# Side-chain swaps in an antibody Fv against a DNA polymerase V subunit

The target is the autoproteolytic subunit of translesion error-prone DNA polymerase V from Xanthomonadaceae.

Target sequence: MNMRVACGFPSPAEDFQSGPMSLTDLVVRNPTATFYATAEGESMEGFDIHDGDTLVLDRSIDAQDGDICLVVWDGGLLVKQLYARQGTVRLLSGHPDHPPIELGDGEELHVWGVVTWSFRKHFKRKA

Starting Fv, with heavy (HC) and light (LC) chains each numbered sequentially: VH: EVQLVESGGGLVQPGGSLRLSCAASGFTFSHPDDHWVRQAPGKGLEWVGWIDPKKGDTNYADSVKGRFTISADTSKNTAYLQMNSLRAEDTAVYYCARYEFEIINNIIRLHKRNYWGQGTLVTVSS VL: DIQMTQSPSSLSASVGDRVTITCRASQDIYGMLAWYQQKPGKAPKLLIYSADRLQSGVPSRFSGSGSGTDFTLTISSLQPEDFATYYCQQRYDEPWTFGQGTKVEIK

Predicted structure:
């Protein structure tokens, strides 16, 4: 069910009703290239990605400037926004405690996958 | 070897138009970004704008926004600066500069060189 | 726009002297600063990028340092060919603004 709900003031249900939807149909563009990861830490809160969020990754997407990506950098995996323009390459977090990382001449960056969606679970008591 | 050659400079009256070209020769990479920088006589450097030829993204300094347009023809390996509504303060040597990086299979590589042309003089006077 | 303020605007020095040029940004630029050398009638030449990284082919007497808003270009032993005007440029946010330039004259 795909509904639009205004925070703070309820609207009549018919304004928000839509047909049934599969989560797979919504988020999976290329099944063989789709992967999931759990976000850890606070560095991407500037992009509304929080600790414990589920990320949907698509390895078939060619990364472009502005994409949120899972990258291989300095022996580790990071979730960052790619800045790739004007002949410079940077990894941005949007968080003041995590300054931009800039690639130097001759360095390589491997974009493992592009983040297309994030999901946050709010219901935590036993089901 | 990679070389950048600007052309199209000259004398033009205020309110006139002029198109500069920046032709690259030699080996090129998949993501060349072209920048324009100008220098008024006896003055410092001023960034004018840039283009990403593949995406068509551009941006301009406030001093030229709305009057100048940067474009590119990747098949000719050439960038253009269209200058309209020219003013006396647009008188300058105009340089093109190219910065390149490479994306292949989501591996991004910076190249060790940036390139500048020799500059072309634009004089705006009545 | 991020303003870049260089000092001094000019200086005179002898061959072999240590020369220091400073550049201050109006806000944090996270080390995304370049230094250029320009000789009369020539295009600018990149010396330093990312505040302290030496461009390939640039002599090791040139070095850069600094962080936050304050940056320095140092020439450890000035040579006759170093007569030029030097510019800093921030590459953090568009427009990529330049400092006003520093003219180095050799006596």
């Amino acid at each position: 069910m795909n509904m639009r709900v205004a925070c703070g003031f309820p609207s009549p249900a018919e304004d928000f009703q839509s047909g049934p939807m599969s989560l797979t149909d919504l988020v999976v563009r290329n099944p063989t290239a789709t992967f999931y990861a759990t976000a850890e830490g606070e560095s991407m809160e500037g992009f509304d990605i929080h600790d414990g969020d589920t990320l949907v990754l698509d390895r078939s997407i060619d990364a472009q400037d502005g994409d949120i990506c899972l990258v291989v950098w300095d022996g580790g995996l990071l979730v960052k926004q790619l800045y790739a323009r004007q002949g410079t390459v940077r990894l941005l977090s949007g968080h003041p405690d995590h300054p931009p990382i800039e690639l130097g001449d001759g360095e390589e960056l491997h974009v493992w996958g592009v983040v297309t969606w994030s999901f946050r679970k709010h219901f935590k008591r036993k089901a | 070897e990679v070389q950048l050659v600007e052309s199209g400079g000259g004398l033009v009256q205020p309110g006139g138009s002029l198109r500069l070209s920046c032709a690259a020769s030699g080996f090129t990479f998949s993501h060349p970004d072209d920048h324009w920088v100008r220098q008024a006589p006896g003055k410092g450097l001023e960034w004018v704008g840039w283009i990403d030829p593949k995406k068509g993204d551009t941006n301009y300094a406030d001093s030229v926004k709305g009057r100048f347009t940067i474009s590119a023809d990747t098949s000719k390996n050439t960038a253009y600066l269209q200058m309209n509504s020219l003013r006396a303060e647009d008188t300058a040597v105009y340089y093109c500069a190219r910065y390149e990086f490479e994306i292949i299979n989501n591996i991004i590589r910076l190249h060790k060189r940036n390139y500048w042309g020799q500059g072309t003089l634009v004089t705006v006077s009545s | 726009d991020i303003q870049m303020t260089q000092s001094p605007s000019s200086l005179s020095a002898s061959v072999g002297d240590r020369v220091t040029i400073t550049c201050r940004a109006s806000q944090d630029i996270y080390g995304m600063l370049a230094w250029y050398q320009q000789k009369p009638g020539k295009a600018p030449k990149l010396l330093i990028y990312s505040a302290d990284r030496l461009q390939s082919g640039v002599p090791s007497r040139f070095s850069g340092s600094g962080s936050g808003t304050d940056f320095t270009l140092t020439i450890s032993s000035l040579q006759p060919e170093d007569f030029a005007t030097y510019y800093c440029q921030q590459r953090y946010d568009e427009p990529w603004t330049f400092g006003q330039g520093t003219k180095v004259e050799i006596k």

All structures and binding effects here are computed and would need experimental confirmation.

## HC D33H and H111V

In the starting design, our first reference, HC Asp33 hydrogen-bonds to the backbone of target Gln86 and Gly87, while HC His111 grazes Asp105. Against the reference, this variant's predicted binding is weaker. No reliable pose emerges, though histidine may fit the target loop less well than aspartate.

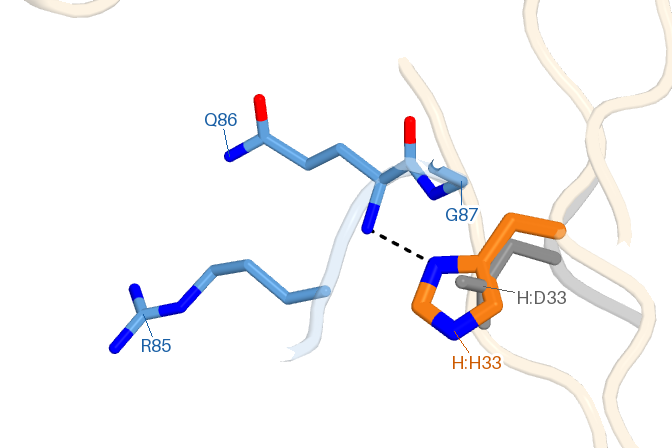
HC D33H near target Arg85, Gln86 and Gly87, with the old side chain gray, the new one orange and the target blue. Here and below, any dashes link polar atoms that lie close in one sampled model; only those that persist from model to model count as bonds in the text.

## HC W50G and L110F, LC Y49F

HC Trp50 lies against target Arg85 and Gln86, HC Leu110 against Leu103 and Gly104, and LC Tyr49 hydrogen-bonds to the Asp105 backbone. These swaps render the modelled binder less sticky. Its placement is uncertain, but losing a broad ring and a hydroxyl could both matter.

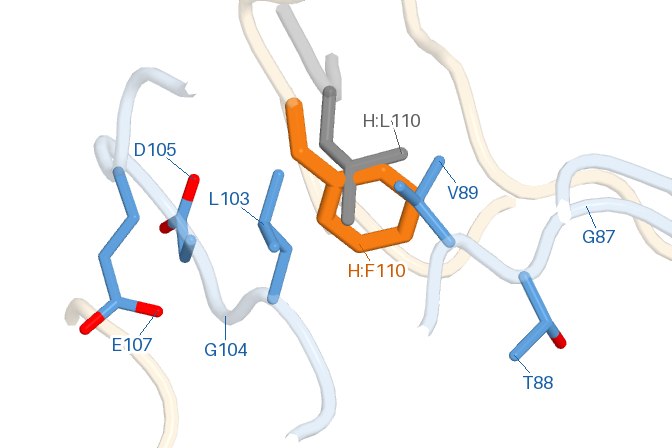
HC L110F near target Val89, Leu103 and Gly104.

## HC D33E, I108V and R109Y

HC Asp33 holds the target's Gln86 loop; in CDR-H3, HC Ile108 touches Leu82, Val89 and Leu109, and HC Arg109 pairs with Glu108. Once the swaps are introduced, the predicted interaction weakens greatly. No dependable pose shows why, although tyrosine cannot preserve the salt bridge.

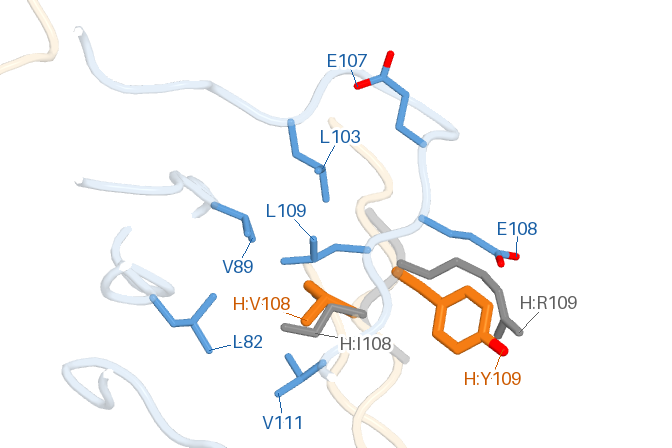
HC I108V and R109Y near target Leu82, Val89, Glu108 and Leu109.

## HC K55Y and N106I, LC Y30I

HC Lys55 pairs with target Asp65, HC Asn106 hydrogen-bonds to the backbone of Ile61 and Ala63, and LC Tyr30 rests on Pro99 and Pro100. The computed binding outlook is strongly negative. The complex is poorly defined; one possible cause is that isoleucine cannot make asparagine's side-chain hydrogen bonds.

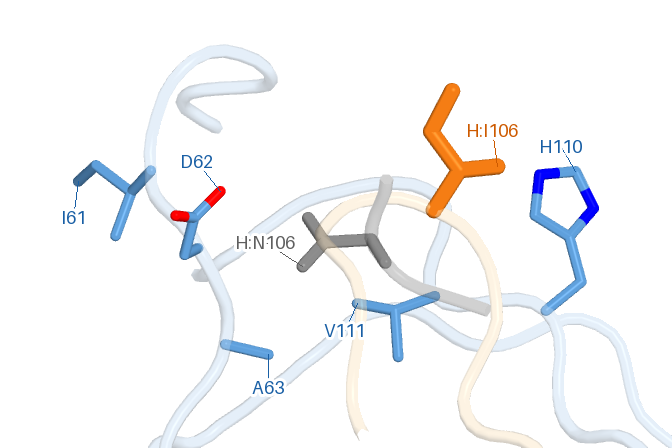
HC N106I near target Ile61, Ala63 and Val111.

## HC K55H and R109N, LC S50H

HC Lys55 and Arg109 form salt bridges with target Asp65 and Glu108, and LC Ser50 hydrogen-bonds to Glu102. The change seems to hurt predicted binding badly. No convincing pose results, but disturbing three contacts with acidic residues at once may be costly.

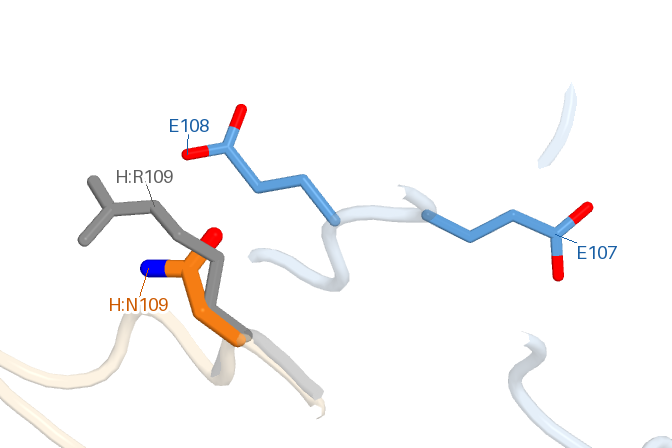
HC R109N beside target Glu107 and Glu108.

## HC K55R, F101M and R109N

Alongside the same two salt-bridging residues, this variant replaces HC Phe101, which touches target Ala84 and Gly87. The swaps leave the predicted hold looser than the reference's. HC Arg55 keeps its bridge and HC Met101 reaches Ala84, Arg85 and Val89, but HC Asn109 only skims Glu107 and Glu108. The lost charge pair may contribute.

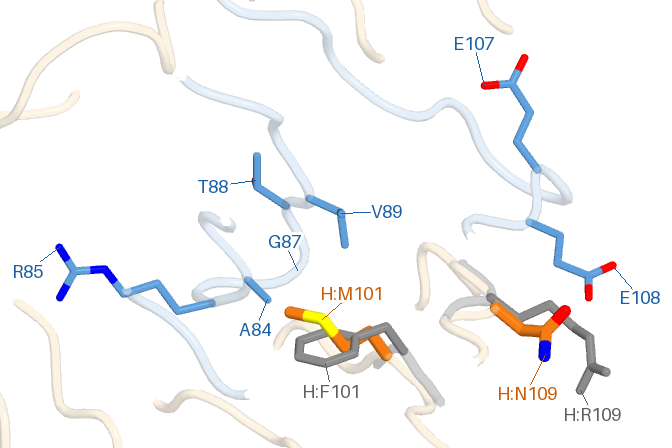
HC F101M and R109N near target Ala84, Val89 and Glu108.

## HC K55S, LC Y49A and S50R

HC Lys55, LC Tyr49 and LC Ser50 make polar contacts with target Asp65, Asp105 and Glu102, respectively. Compared with the reference, modelled binding is weaker. LC Arg50 gains a salt bridge to Glu107, but the two shortened residues lose steady contact, which perhaps outweighs it.

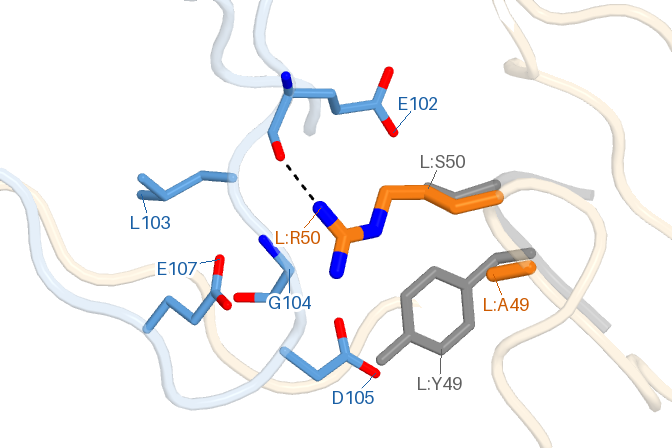
LC S50R and Y49A near target Glu102, Asp105 and Glu107.

## HC Y99N, LC E94P and W96H

All three original residues touch target Gln86, and LC Glu94 also pairs with Arg85. In the prediction, the swaps make the binder less sticky. Its position is unresolved; removing a charge and two large rings plausibly leaves Gln86 less enclosed.

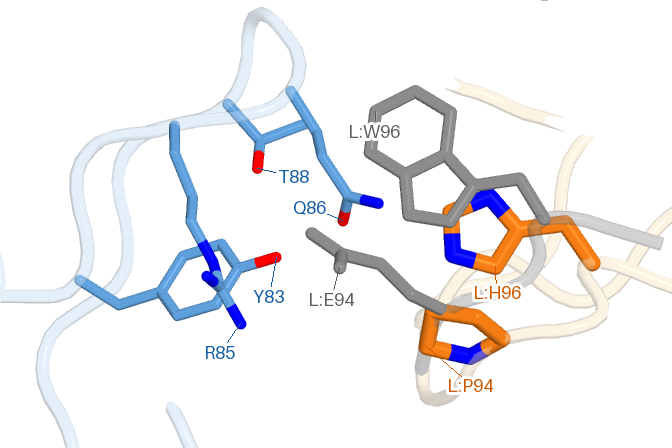
LC E94P and W96H near target Arg85 and Gln86.

## HC L110W, LC Y30I and S50T

HC Leu110 contacts target Leu103 and Gly104, LC Tyr30 covers Pro99 and Pro100, and LC Ser50 bonds to Glu102. With these swaps in place, the computed interaction weakens sharply. There is no trustworthy pose. As with phenylalanine earlier, a ring may be too bulky at HC 110, though neither is tested alone.

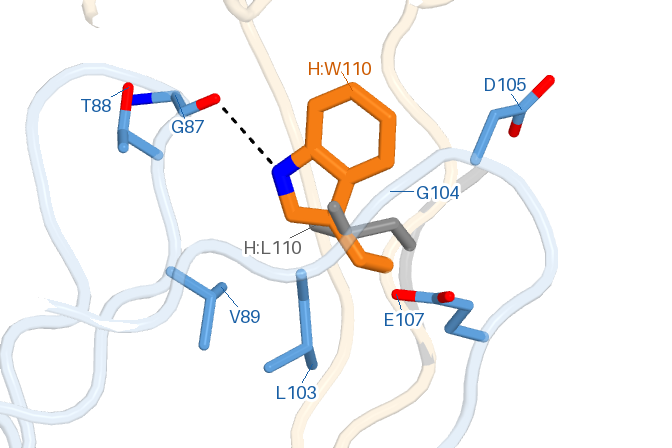
HC L110W near target Val89, Leu103 and Gly104.

## HC F101S and I108Y, LC E94K

HC Phe101 meets target Ala84 and Gly87, HC Ile108 fills the patch around Val89, and LC Glu94 pairs with Arg85. The predicted outlook for binding is very poor. The model settles on no clear arrangement, but lysine could repel Arg85 and tyrosine could crowd the patch.

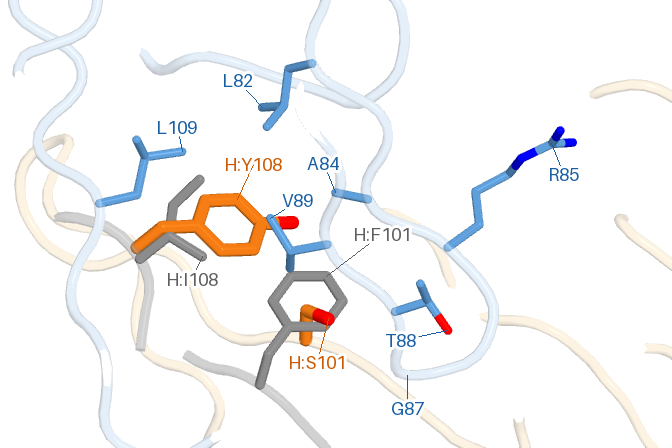
HC I108Y and F101S near target Leu82, Ala84 and Val89.

## HC I107V and H111M

HC Ile107 leans on target Glu108, and HC His111 brushes Asp105. This pair appears to hurt modelled binding. HC Val107 touches both Glu108 and His110, while HC Met111 makes no lasting contact. These modest differences do not explain the decline.

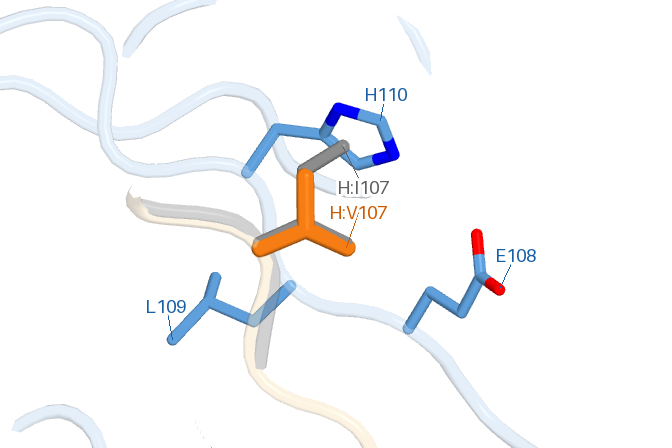
HC I107V beside target Glu108 and His110.

## HC I108V, LC R91Y

HC Ile108 contacts target Leu82, Val89 and Leu109, whereas LC Arg91, in CDR-L3, offers only a backbone hydrogen bond to Arg90. The swaps leave the predicted hold much tighter, and this variant becomes the reference.

HC Val108 loses Leu82. LC Tyr91 keeps the backbone bond, packs against Thr88 and Glu102, and hydrogen-bonds to Glu102. Those additions, and the removal of a positive charge near target Arg90, suggest that tyrosine helps, although the swaps are not separated.

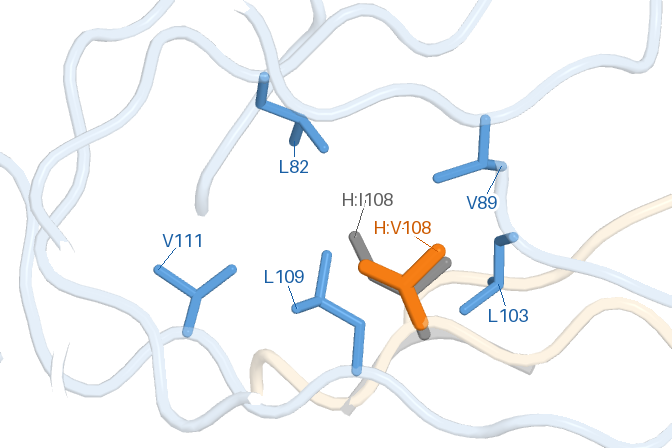
HC I108V near target Leu82, Val89 and Leu109.

## HC F101A, R109Q and L110A

HC Phe101 now touches target Ala84, Gly87 and Val89; HC Arg109 pairs with Glu108, and HC Leu110 meets Leu103 and Gly104. Against the new reference, predicted binding is weaker. HC Ala101 retains only Gly87, HC Gln109 trades the salt bridge for a hydrogen bond, and HC Ala110 touches Val89 in place of its former packing partners. Reduced packing and charge pairing probably both count.

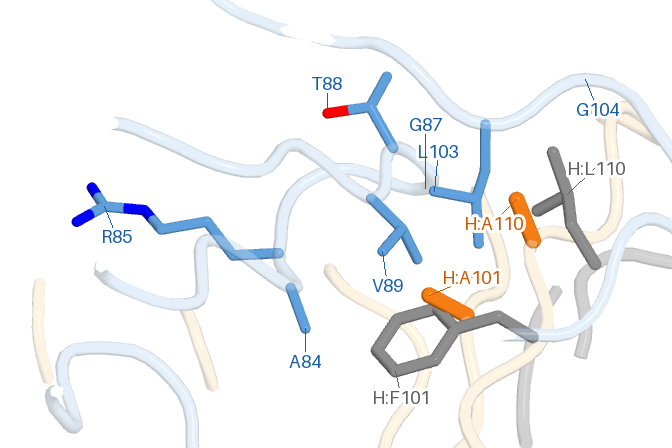
HC L110A and F101A near target Ala84, Gly87, Val89 and Leu103.

## HC F101Y and V108I

HC Phe101 and Val108 share target Val89, also touching Ala84 and Leu109, respectively. These swaps render the modelled binder no more or less sticky, so the reference stays. HC Tyr101 hydrogen-bonds to the Ala84 backbone but loses Gly87, and HC Ile108 regains Leu82. The added contacts evidently bring little net benefit.

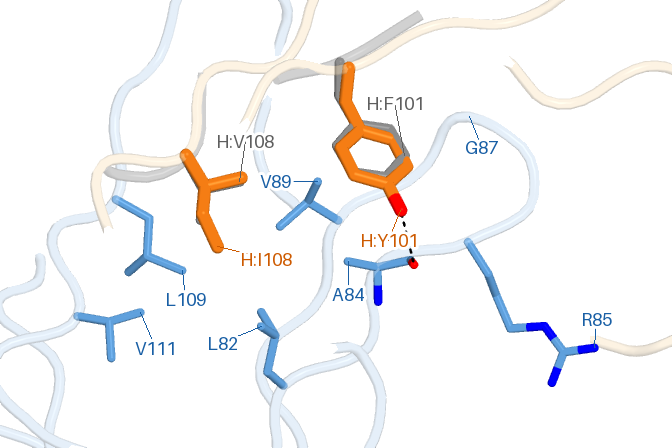
HC V108I and F101Y near target Leu82, Ala84 and Val89.

## HC F101Y, V108I and L110Q

The previous pair returns with a swap at HC Leu110, which packs against target Leu103 and Gly104 and makes a backbone bond to Gly106. Once all three are introduced, the predicted interaction strengthens greatly, and they pass into the reference.

HC Gln110 keeps those contacts, touches Thr88, hydrogen-bonds to the backbone of Gly87 and Val89, and adds a backbone bond to Glu107. Since the other two swaps together were neutral, L110Q makes the difference in this background. Its amide probably satisfies backbone groups that leucine cannot. The gain comes despite HC Lys55 losing its bridge to Asp65.

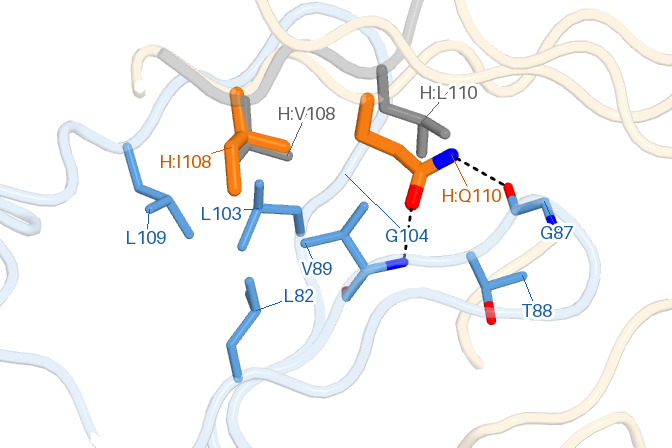
HC L110Q and V108I near target Gly87, Val89, Leu103 and Leu109.

## HC Q110S, LC M32E and Y49Q

HC Gln110 bonds to target Gly87 and Val89, LC Met32 touches Arg90, Pro100 and Glu102, and LC Tyr49 bonds to Asp105. The computed binding outlook is negative. HC Ser110 bonds to the Leu103 backbone instead, apparently too short to reach glutamine's partners, and LC Gln49 loses steady contact. LC Glu32 pairs with Arg90 but sits near Glu102, where repulsion may offset that gain.

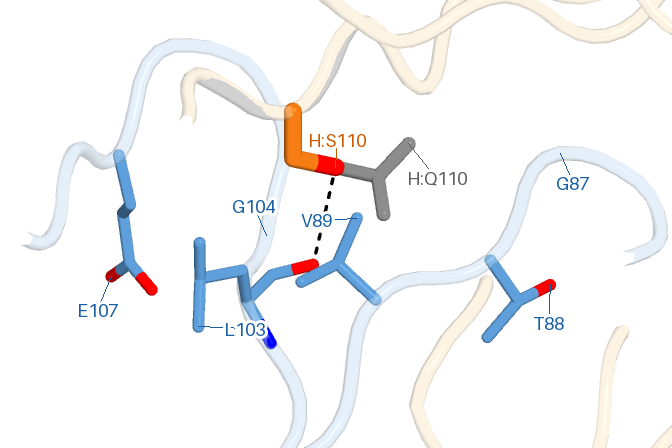
HC Q110S near target Gly87, Val89 and Leu103.

## HC E100D and H111R, LC W96L

HC Glu100 and His111 lightly touch target Gly87 and Asp105, respectively, while LC Trp96 presses against Gln86. The change seems to hurt predicted binding. Both HC replacements remain peripheral, LC Leu96 scarcely reaches Gln86, and HC His35 loses its bond to that residue's backbone. Poorer support of Gln86 is a plausible cause.

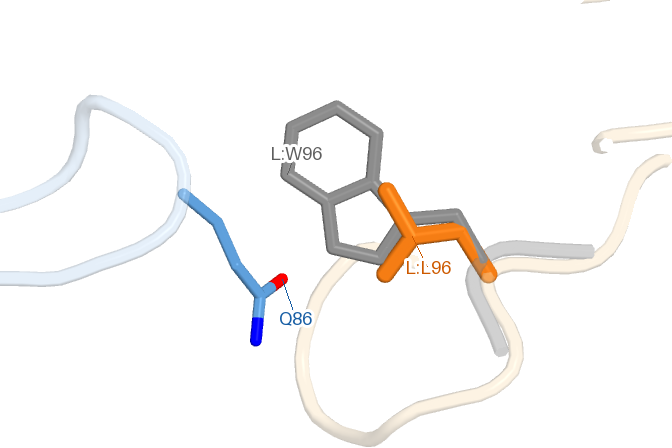
LC W96L beside target Gln86.

## What the target asks of a binder

The best design carries HC F101Y, HC L110Q and LC R91Y, with HC 108 back at isoleucine. It has a confidently modelled interface and is predicted to bind far better than the start.

Final sequence: VH: EVQLVESGGGLVQPGGSLRLSCAASGFTFSHPDDHWVRQAPGKGLEWVGWIDPKKGDTNYADSVKGRFTISADTSKNTAYLQMNSLRAEDTAVYYCARYEYEIINNIIRQHKRNYWGQGTLVTVSS VL: DIQMTQSPSSLSASVGDRVTITCRASQDIYGMLAWYQQKPGKAPKLLIYSADRLQSGVPSRFSGSGSGTDFTLTISSLQPEDFATYYCQQYYDEPWTFGQGTKVEIK

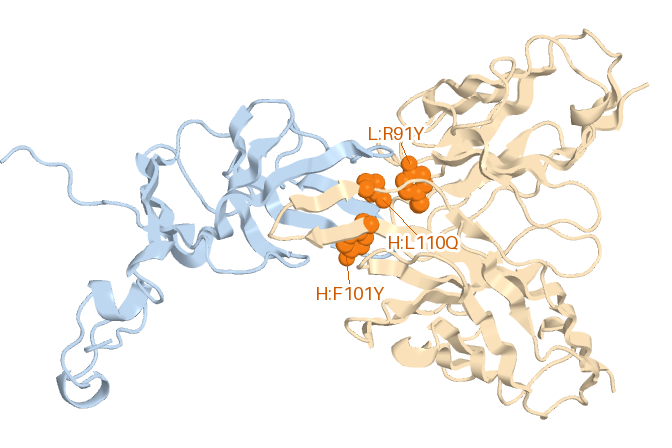
The final complex, with the target pale blue, the binder pale orange and side chains that differ from the start as orange spheres.

The predictions favor a CDR-H3 that pairs backbone to backbone with the target between Gly106 and Val111. The clearest preference is glutamine at HC 110, long and polar enough to reach the Gly87 and Val89 backbone. Around it, they favor asparagine at HC 106, isoleucine or valine at HC 108 against the hydrophobic patch, arginine at HC 109 facing Glu108, and an aromatic ring at HC 101.

Elsewhere, the favored design has tyrosine at LC 91 and serine at LC 50 bonding to target Glu102, and tyrosine at LC 49 bonding to Asp105. It surrounds the target's Arg85–Gly87 loop with HC Asp33, His35, Trp50 and Tyr99 and LC Glu94 and Trp96.

The predictions discourage rings at HC 108 or 110, loss of the charge at HC 109 or LC 94, and smaller side chains around target Gln86. These cautions remain tentative because each comes from swaps made in combination.